Researcher: What surface does this 65-residue minibinder cover on its target, a Sulfolobaceae ferredoxin subunit of nitrite reductase and ring-hydroxylating dioxygenase?

The target sequence is MPWYKRIINQIITADQLFHFYIPVSGLKSVIVDRPEMRVGEKKKVLIGDKEILLFYLGGDRYLAFDSKCPHLGCDLSKVGVLIREELVCQCHFSHFSVVDGRPIKGASKRPIRVYPVKVEGGKLILG

The starting binder is PSEDDDRELTEEQWRERYDFMQSVLGVPLALSVEEFRENMLKSPEHRRYMREDYPEVREFFERNR

Computed backbone of the complex, before any changes:
Amino acid sequence: MPWYKRIINQIITADQLFHFYIPVSGLKSVIVDRPEMRVGEKKKVLIGDKEILLFYLGGDRYLAFDSKCPHLGCDLSKVGVLIREELVCQCHFSHFSVVDGRPIKGASKRPIRVYPVKVEGGKLILG
Amino acid sequence: PSEDDDRELTEEQWRERYDFMQSVLGVPLALSVEEFRENMLKSPEHRRYMREDYPEVREFFERNR
């Protein structure tokens, strides 16, 4: 199973908490039309008040992150690159895991937000 | 000195660092050499992080001292 599908499957869902007491207020799923992208293309999309960086990997595979580097706010739609399983900001060479956004090396000591992506019909569900 | 005082580097030394980082990453940088220099100078602590987190960078500086 590809590693990105494991991320999606391992995300704690609000349903687990809603069954018992109250909704998990921190998780928000957003549904957008599936954008037309070439394999390897990146695109900044505005969803609500968030600028999200989307990478298309082919098939139903996407990666989604905050569009700004957590170090000093560099625009990753311009200077972000995927190298193997890492998102790399070229401003100060921060490397982030595409799995959970944890800083691997470089300037940033803060993680980047990773948004799980699920494809259903002609839509992306970003959570 | 042998420290990372990037403000005193020549334009040629900045290009050498730029070219070296492209070789370390294996991809062309989306920044110009001037933008690269500006970003490196904006974050003084990045000099330490670059050497600590990139053994190749550390070896480069030790070889070219």

Modeller: It covers a patch of strands and loops. The target's F93 sits among several hydrophobic binder side chains, with I83, Q90, H92 and the K105 to A107 loop around it. All structures and effects here come from computation, not from experiment.

Researcher: What does M40L do in the binder's second helix?

Modeller: Predicted affinity is essentially unchanged, so the starting design stays. Methionine rests against the target's H92 and F93, while leucine only grazes C91 and F93. That close fit seems dispensable here.

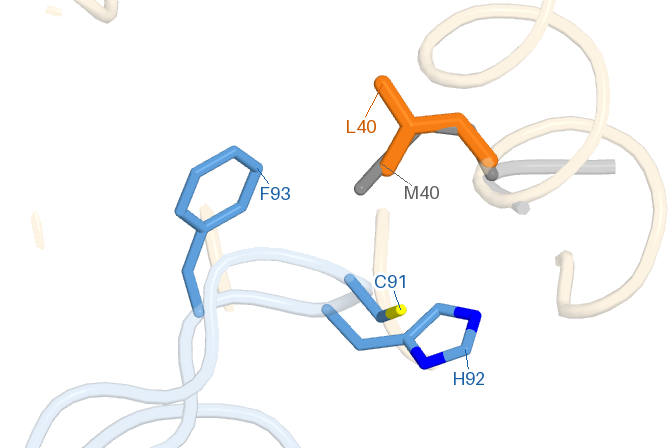
M40L near the target's C91, H92 and F93, with the old side chain gray, the new one orange and target residues blue. These views use one predicted model apiece and draw its polar contacts as dashes; the text follows the consensus of the predictions, so the two can differ.

Researcher: And L25F with D53N?

Modeller: Predicted binding is much weaker, with no reliable placement of the binder. L25 lay against the target's I83 and F93, and D53 hydrogen-bonded to its G106 backbone beside K105. Either added bulk or lost charge could be responsible.

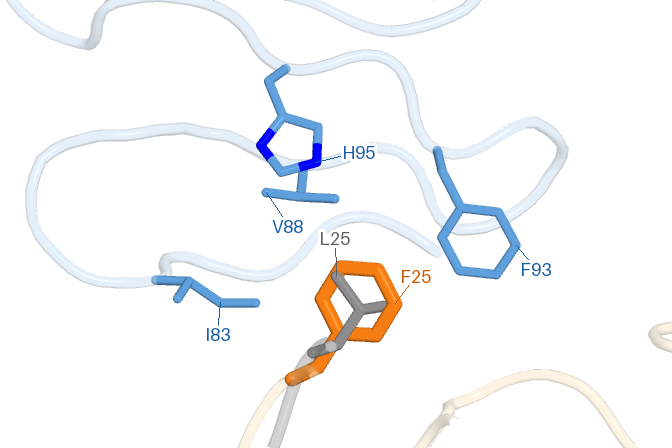
L25F with the target's I83, V88, F93 and H95.

Researcher: What about L29K and Y54V, both in loops?

Modeller: Predicted affinity falls sharply, and the complex becomes uncertain. Lysine puts a charge where leucine covered the target's Q90 and F93, and valine cannot make the tyrosine's hydrogen bond to the target's H95. Their effects cannot be separated.

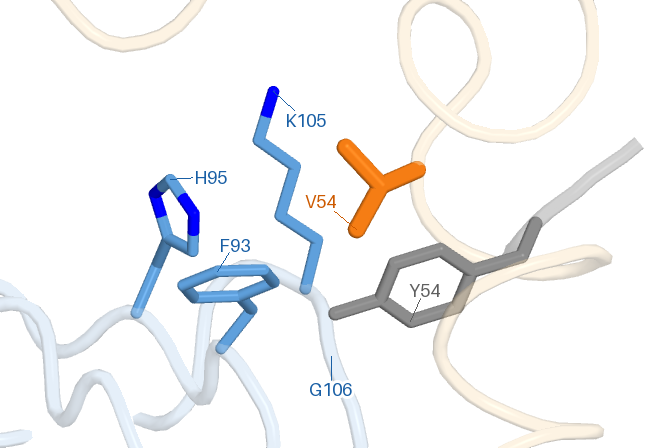
Y54V with the target's F93, H95, K105 and G106.

Researcher: How does the loop pair L31F and S43D fare?

Modeller: Predicted binding is about the same, and neither is kept. Phenylalanine extends the leucine's contact with the target's V79 to Q90 and C91. Serine touched the target's H92, whereas aspartate hydrogen-bonds to H71. The extra contacts bring no evident net gain.

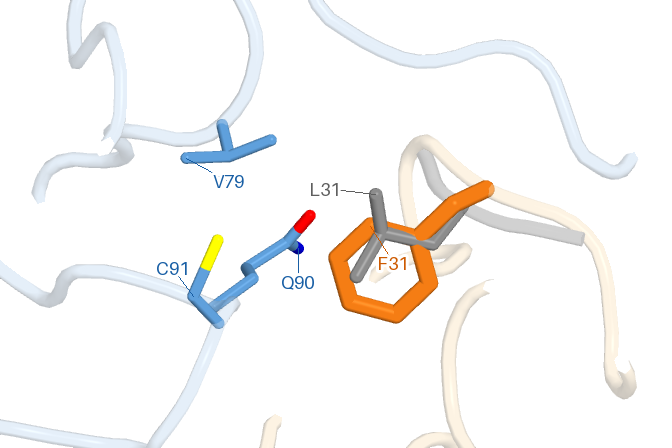
L31F with the target's V79, Q90 and C91, the old binder laid onto the new pose.

Researcher: And S43D with V27Y?

Modeller: Predicted affinity is higher, making this the best design so far, with both carried forward. Valine touched the target's I83, and the larger tyrosine reaches V81 too. D43 again bonds to the target's H71, and the binder's P28 gains a backbone hydrogen bond to Q90. Broader hydrophobic cover may help, but neither substitution appears alone.

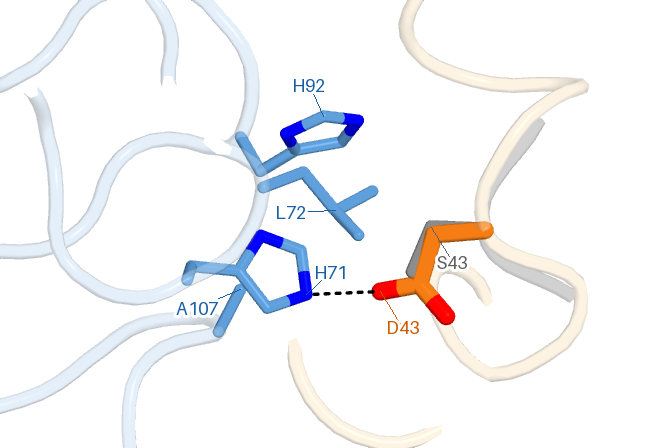
S43D with the target's H71, L72, H92 and A107.

Researcher: From there, what do L29I and F36E do?

Modeller: They are predicted to impair binding severely, leaving no dependable pose. Both original residues touched the target's F93. Isoleucine changes the shape, while glutamate brings a charge against an aromatic ring, plausibly the greater cost.

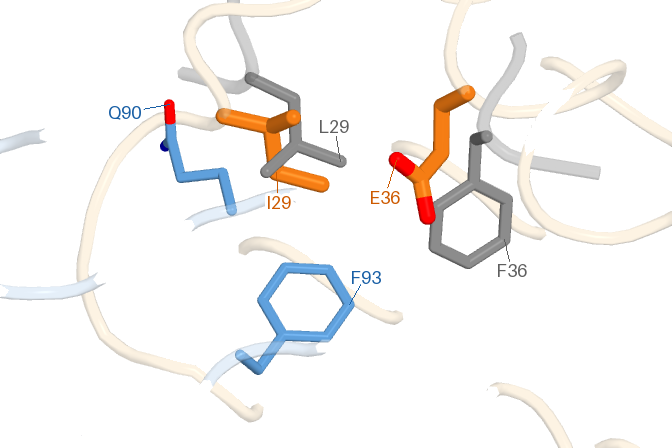
L29I and F36E with the target's Q90 and F93.

Researcher: What about L31I with R48K, in the third helix?

Modeller: Predicted affinity is lower. Leucine contacted the target's V79 and C91, but isoleucine merely brushes V79 and Q90. Arginine sat near the target's like-charged K109, while lysine makes no lasting contact. The binder's E35 also loses a salt bridge to the target's K78, so the cause is unclear.

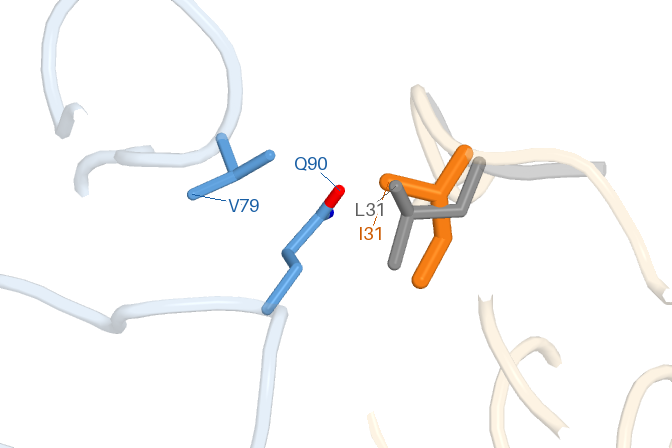
L31I with the target's V79 and Q90, the old binder laid onto the new pose.

Researcher: And E35L with F36Q, in the second helix?

Modeller: Predicted binding is far weaker, and the binder's position is doubtful. Leucine cannot pair with the target's K78, and glutamine replaces the ring touching the target's F93 with a polar group.

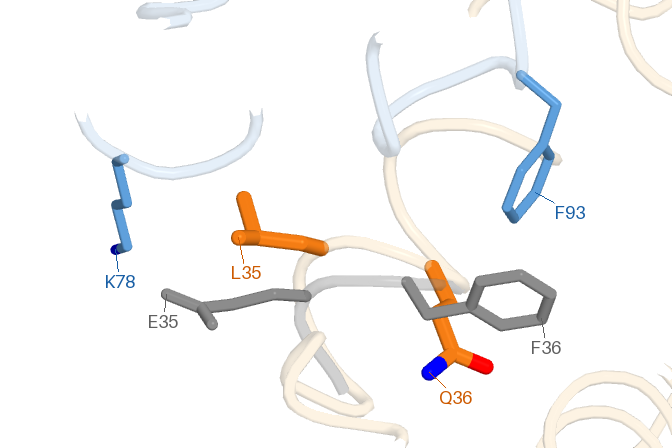
F36Q and E35L with the target's K78 and F93, the variant laid onto the earlier pose.

Researcher: How do D43E and Y49Q fare?

Modeller: Predicted affinity falls steeply, with no trustworthy pose. Glutamate lengthens the side chain bonded to the target's H71. Glutamine removes a ring lying across the target's H92, G106 and A107, where a flat surface probably suits the exposed backbone.

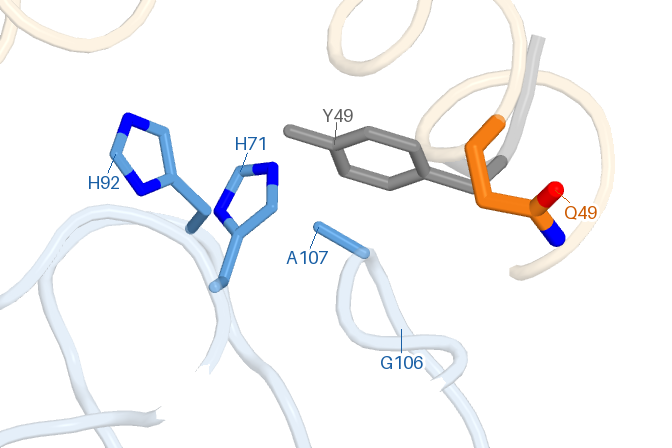
Y49Q with the target's H71, H92, G106 and A107.

Researcher: What about D43N and Y49F?

Modeller: These too are predicted to weaken binding greatly, and the placement is uncertain. Shapes are nearly preserved, so the charge beside the target's H71, the tyrosine hydroxyl, or both may matter.

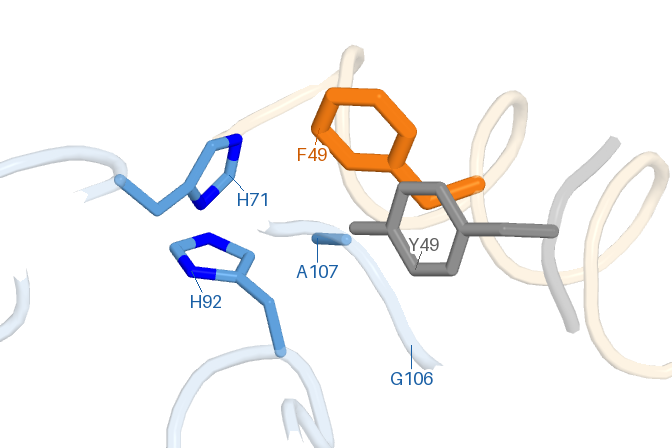
Y49F with the target's H71, H92, G106 and A107.

Researcher: And M21N, in the first helix, with E35D?

Modeller: Predicted affinity is much lower. Asparagine still touches the target's F93 but is more polar than methionine, and the shorter aspartate loses the salt bridge to the target's K78.

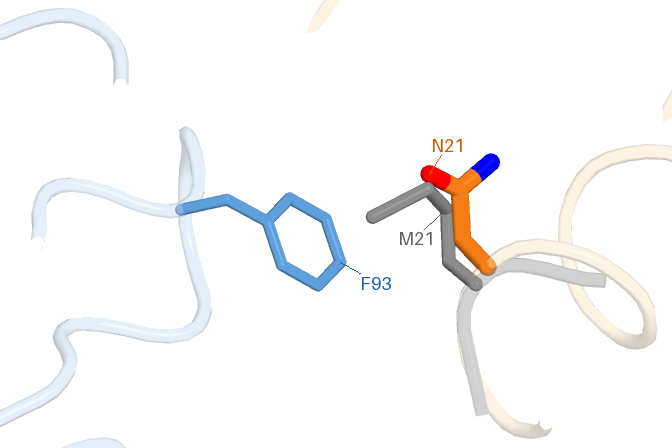
M21N with the target's F93, the old binder laid onto the new pose.

Researcher: What does M21A do alone?

Modeller: Predicted binding is weaker. Alanine also touches the target's F93, but offers little surface. Taken with the asparagine variant, this suggests a need for a long, nonpolar side chain.

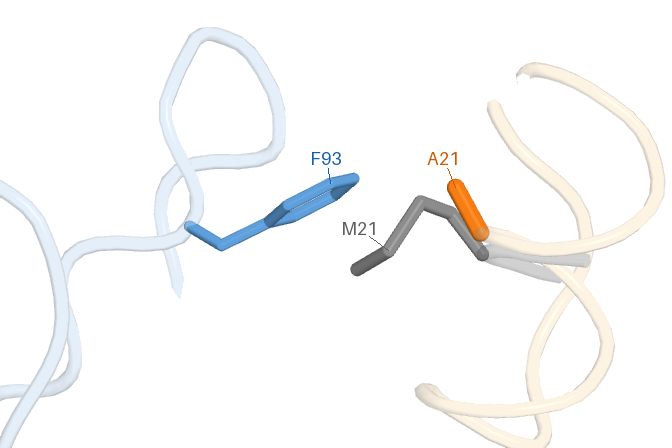
M21A with the target's F93, the old binder laid onto the new pose.

Researcher: And D53M, in the third helix?

Modeller: Predicted affinity falls a long way, and no credible pose remains. Methionine lacks both the oxygen that bonded to the target's G106 backbone and a negative charge beside K105. The earlier variant with asparagine here also suffered, consistent with a preference for aspartate.

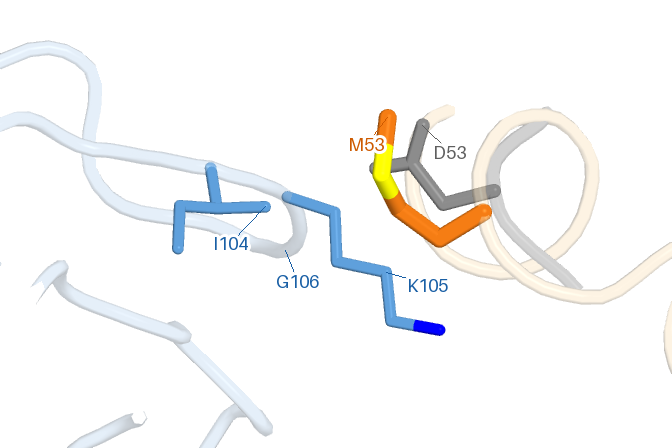
D53M with the target's I104, K105 and G106, the variant laid onto the earlier pose.

Researcher: What about F20A, in the first helix?

Modeller: It is predicted to strengthen binding and joins the best design so far. Neither side chain steadily touches the target, so the contacts do not explain the gain. The binder even loses L31's contact with the target's C91 and E35's salt bridge to K78, suggesting that neither is essential.

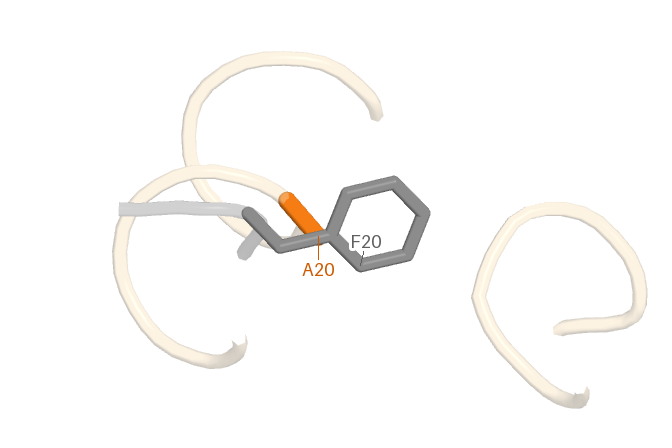
F20A, with no target residue close enough to be drawn.

Researcher: How do L31N and F36M fare on that design?

Modeller: Predicted binding is much weaker, with the arrangement in doubt. Asparagine is polar where leucine touched the target's V79, and methionine replaces the ring against the target's F93. Every variant losing the binder's F36 has suffered, though each carries a second substitution.

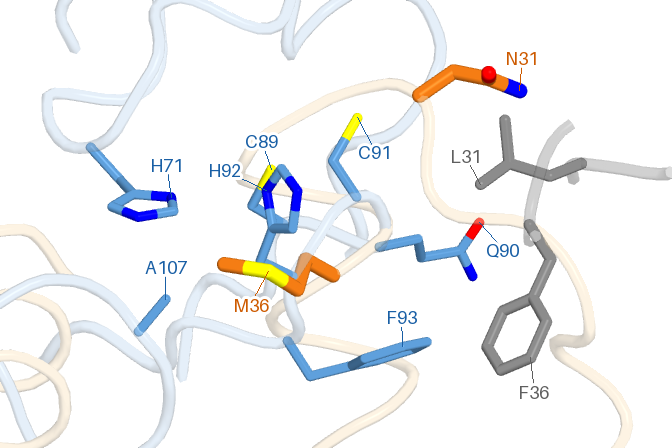
L31N and F36M with the target's H71, C89 to F93 and A107, the variant laid onto the earlier pose.

Researcher: And N39F, in the second helix, with Y49H?

Modeller: They are predicted to impair binding heavily, leaving the pose unresolved. Asparagine sat against the target's C91 with a backbone hydrogen bond to H92, where phenylalanine may be too bulky. Histidine offers a smaller ring than tyrosine to the target's G106 and A107.

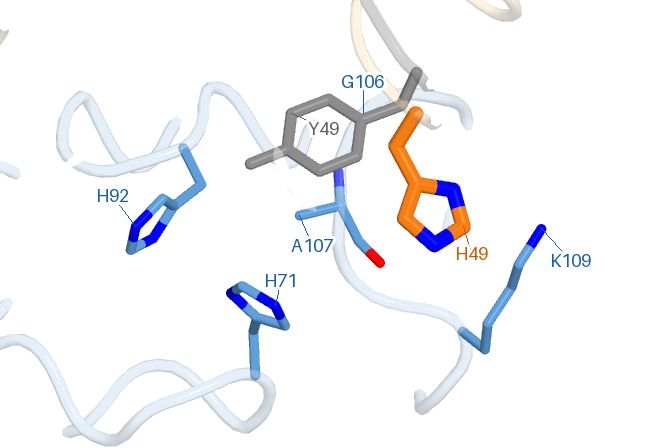
Y49H with the target's H71, H92, G106, A107 and K109, the variant laid onto the earlier pose.

Researcher: What about Y18R, in the first helix, with L29Y?

Modeller: Predicted affinity rises, and both enter the best design so far. Y29 keeps the leucine's contacts with the target's Q90 and F93 and adds a hydrogen bond to the Q90 backbone. The binder's N39 and M40 also settle against the target's H92. Position 18 makes no steady contact before or after, so Y29 is the likelier contributor, though it is not isolated.

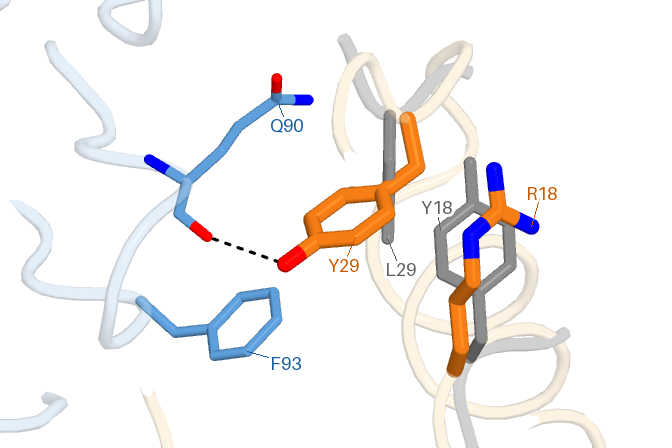
L29Y and Y18R with the target's Q90 and F93.

Researcher: And D43S with Y49Q?

Modeller: Predicted affinity is far lower, without a convincing pose, so neither is kept. The aspartate bonded to the target's H71 goes, as does the ring over H92, G106 and A107. The starting design accommodated serine, which casts more suspicion on Y49Q.

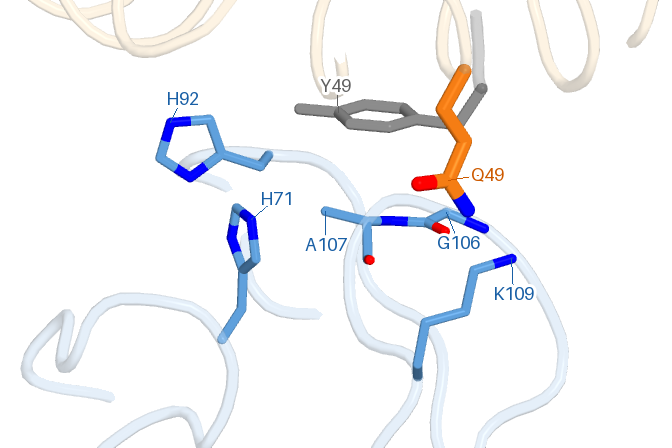
Y49Q with the target's H71, H92, G106, A107 and K109, the variant laid onto the earlier pose.

Researcher: Which design is best overall?

Modeller: The one carrying Y18R, F20A, V27Y, L29Y and S43D. Its predicted binding is far stronger than the starting design's, and its interface is modelled with confidence.

Its sequence is PSEDDDRELTEEQWRERRDAMQSVLGYPYALSVEEFRENMLKDPEHRRYMREDYPEVREFFERNR

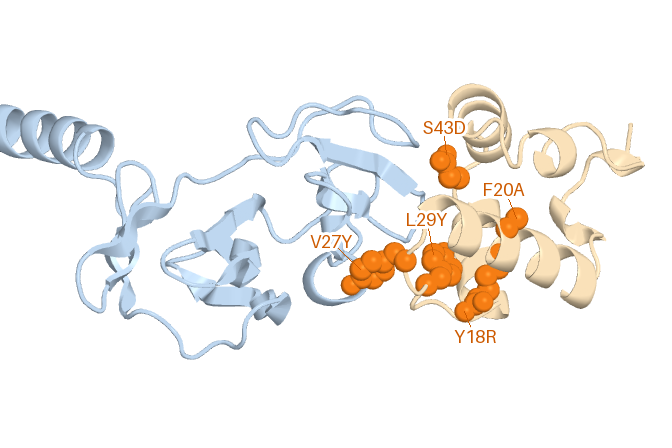
The whole final complex, target pale blue and binder pale orange, with side chains that differ from the start as orange spheres.

Researcher: So what does this target want from a binder?

Modeller: The predictions favor hydrophobic cover around the target's F93, supplied by the binder's M21, L25, Y29, F36, M40, M50 and Y54. Tyrosines suit the surrounding surface: binder Y27 over the target's V81 and I83, Y29 at Q90, Y49 across H92, G106 and A107, and Y54 bonded to H95. The binder's P28, A30 and N39 add backbone hydrogen bonds to the target's Q90 and H92. The favored designs have aspartates at binder positions 43, facing the target's H71, and 53, beside K105 and G106. Away from the contacts, alanine is preferred to phenylalanine at binder position 20.

The clearest things to avoid are trimming the binder's M21 and making D53 hydrophobic, since each lowers predicted affinity alone. Paired substitutions also argue, less directly, against replacing its F36 or Y49, or bringing charged or amide side chains against the target's F93.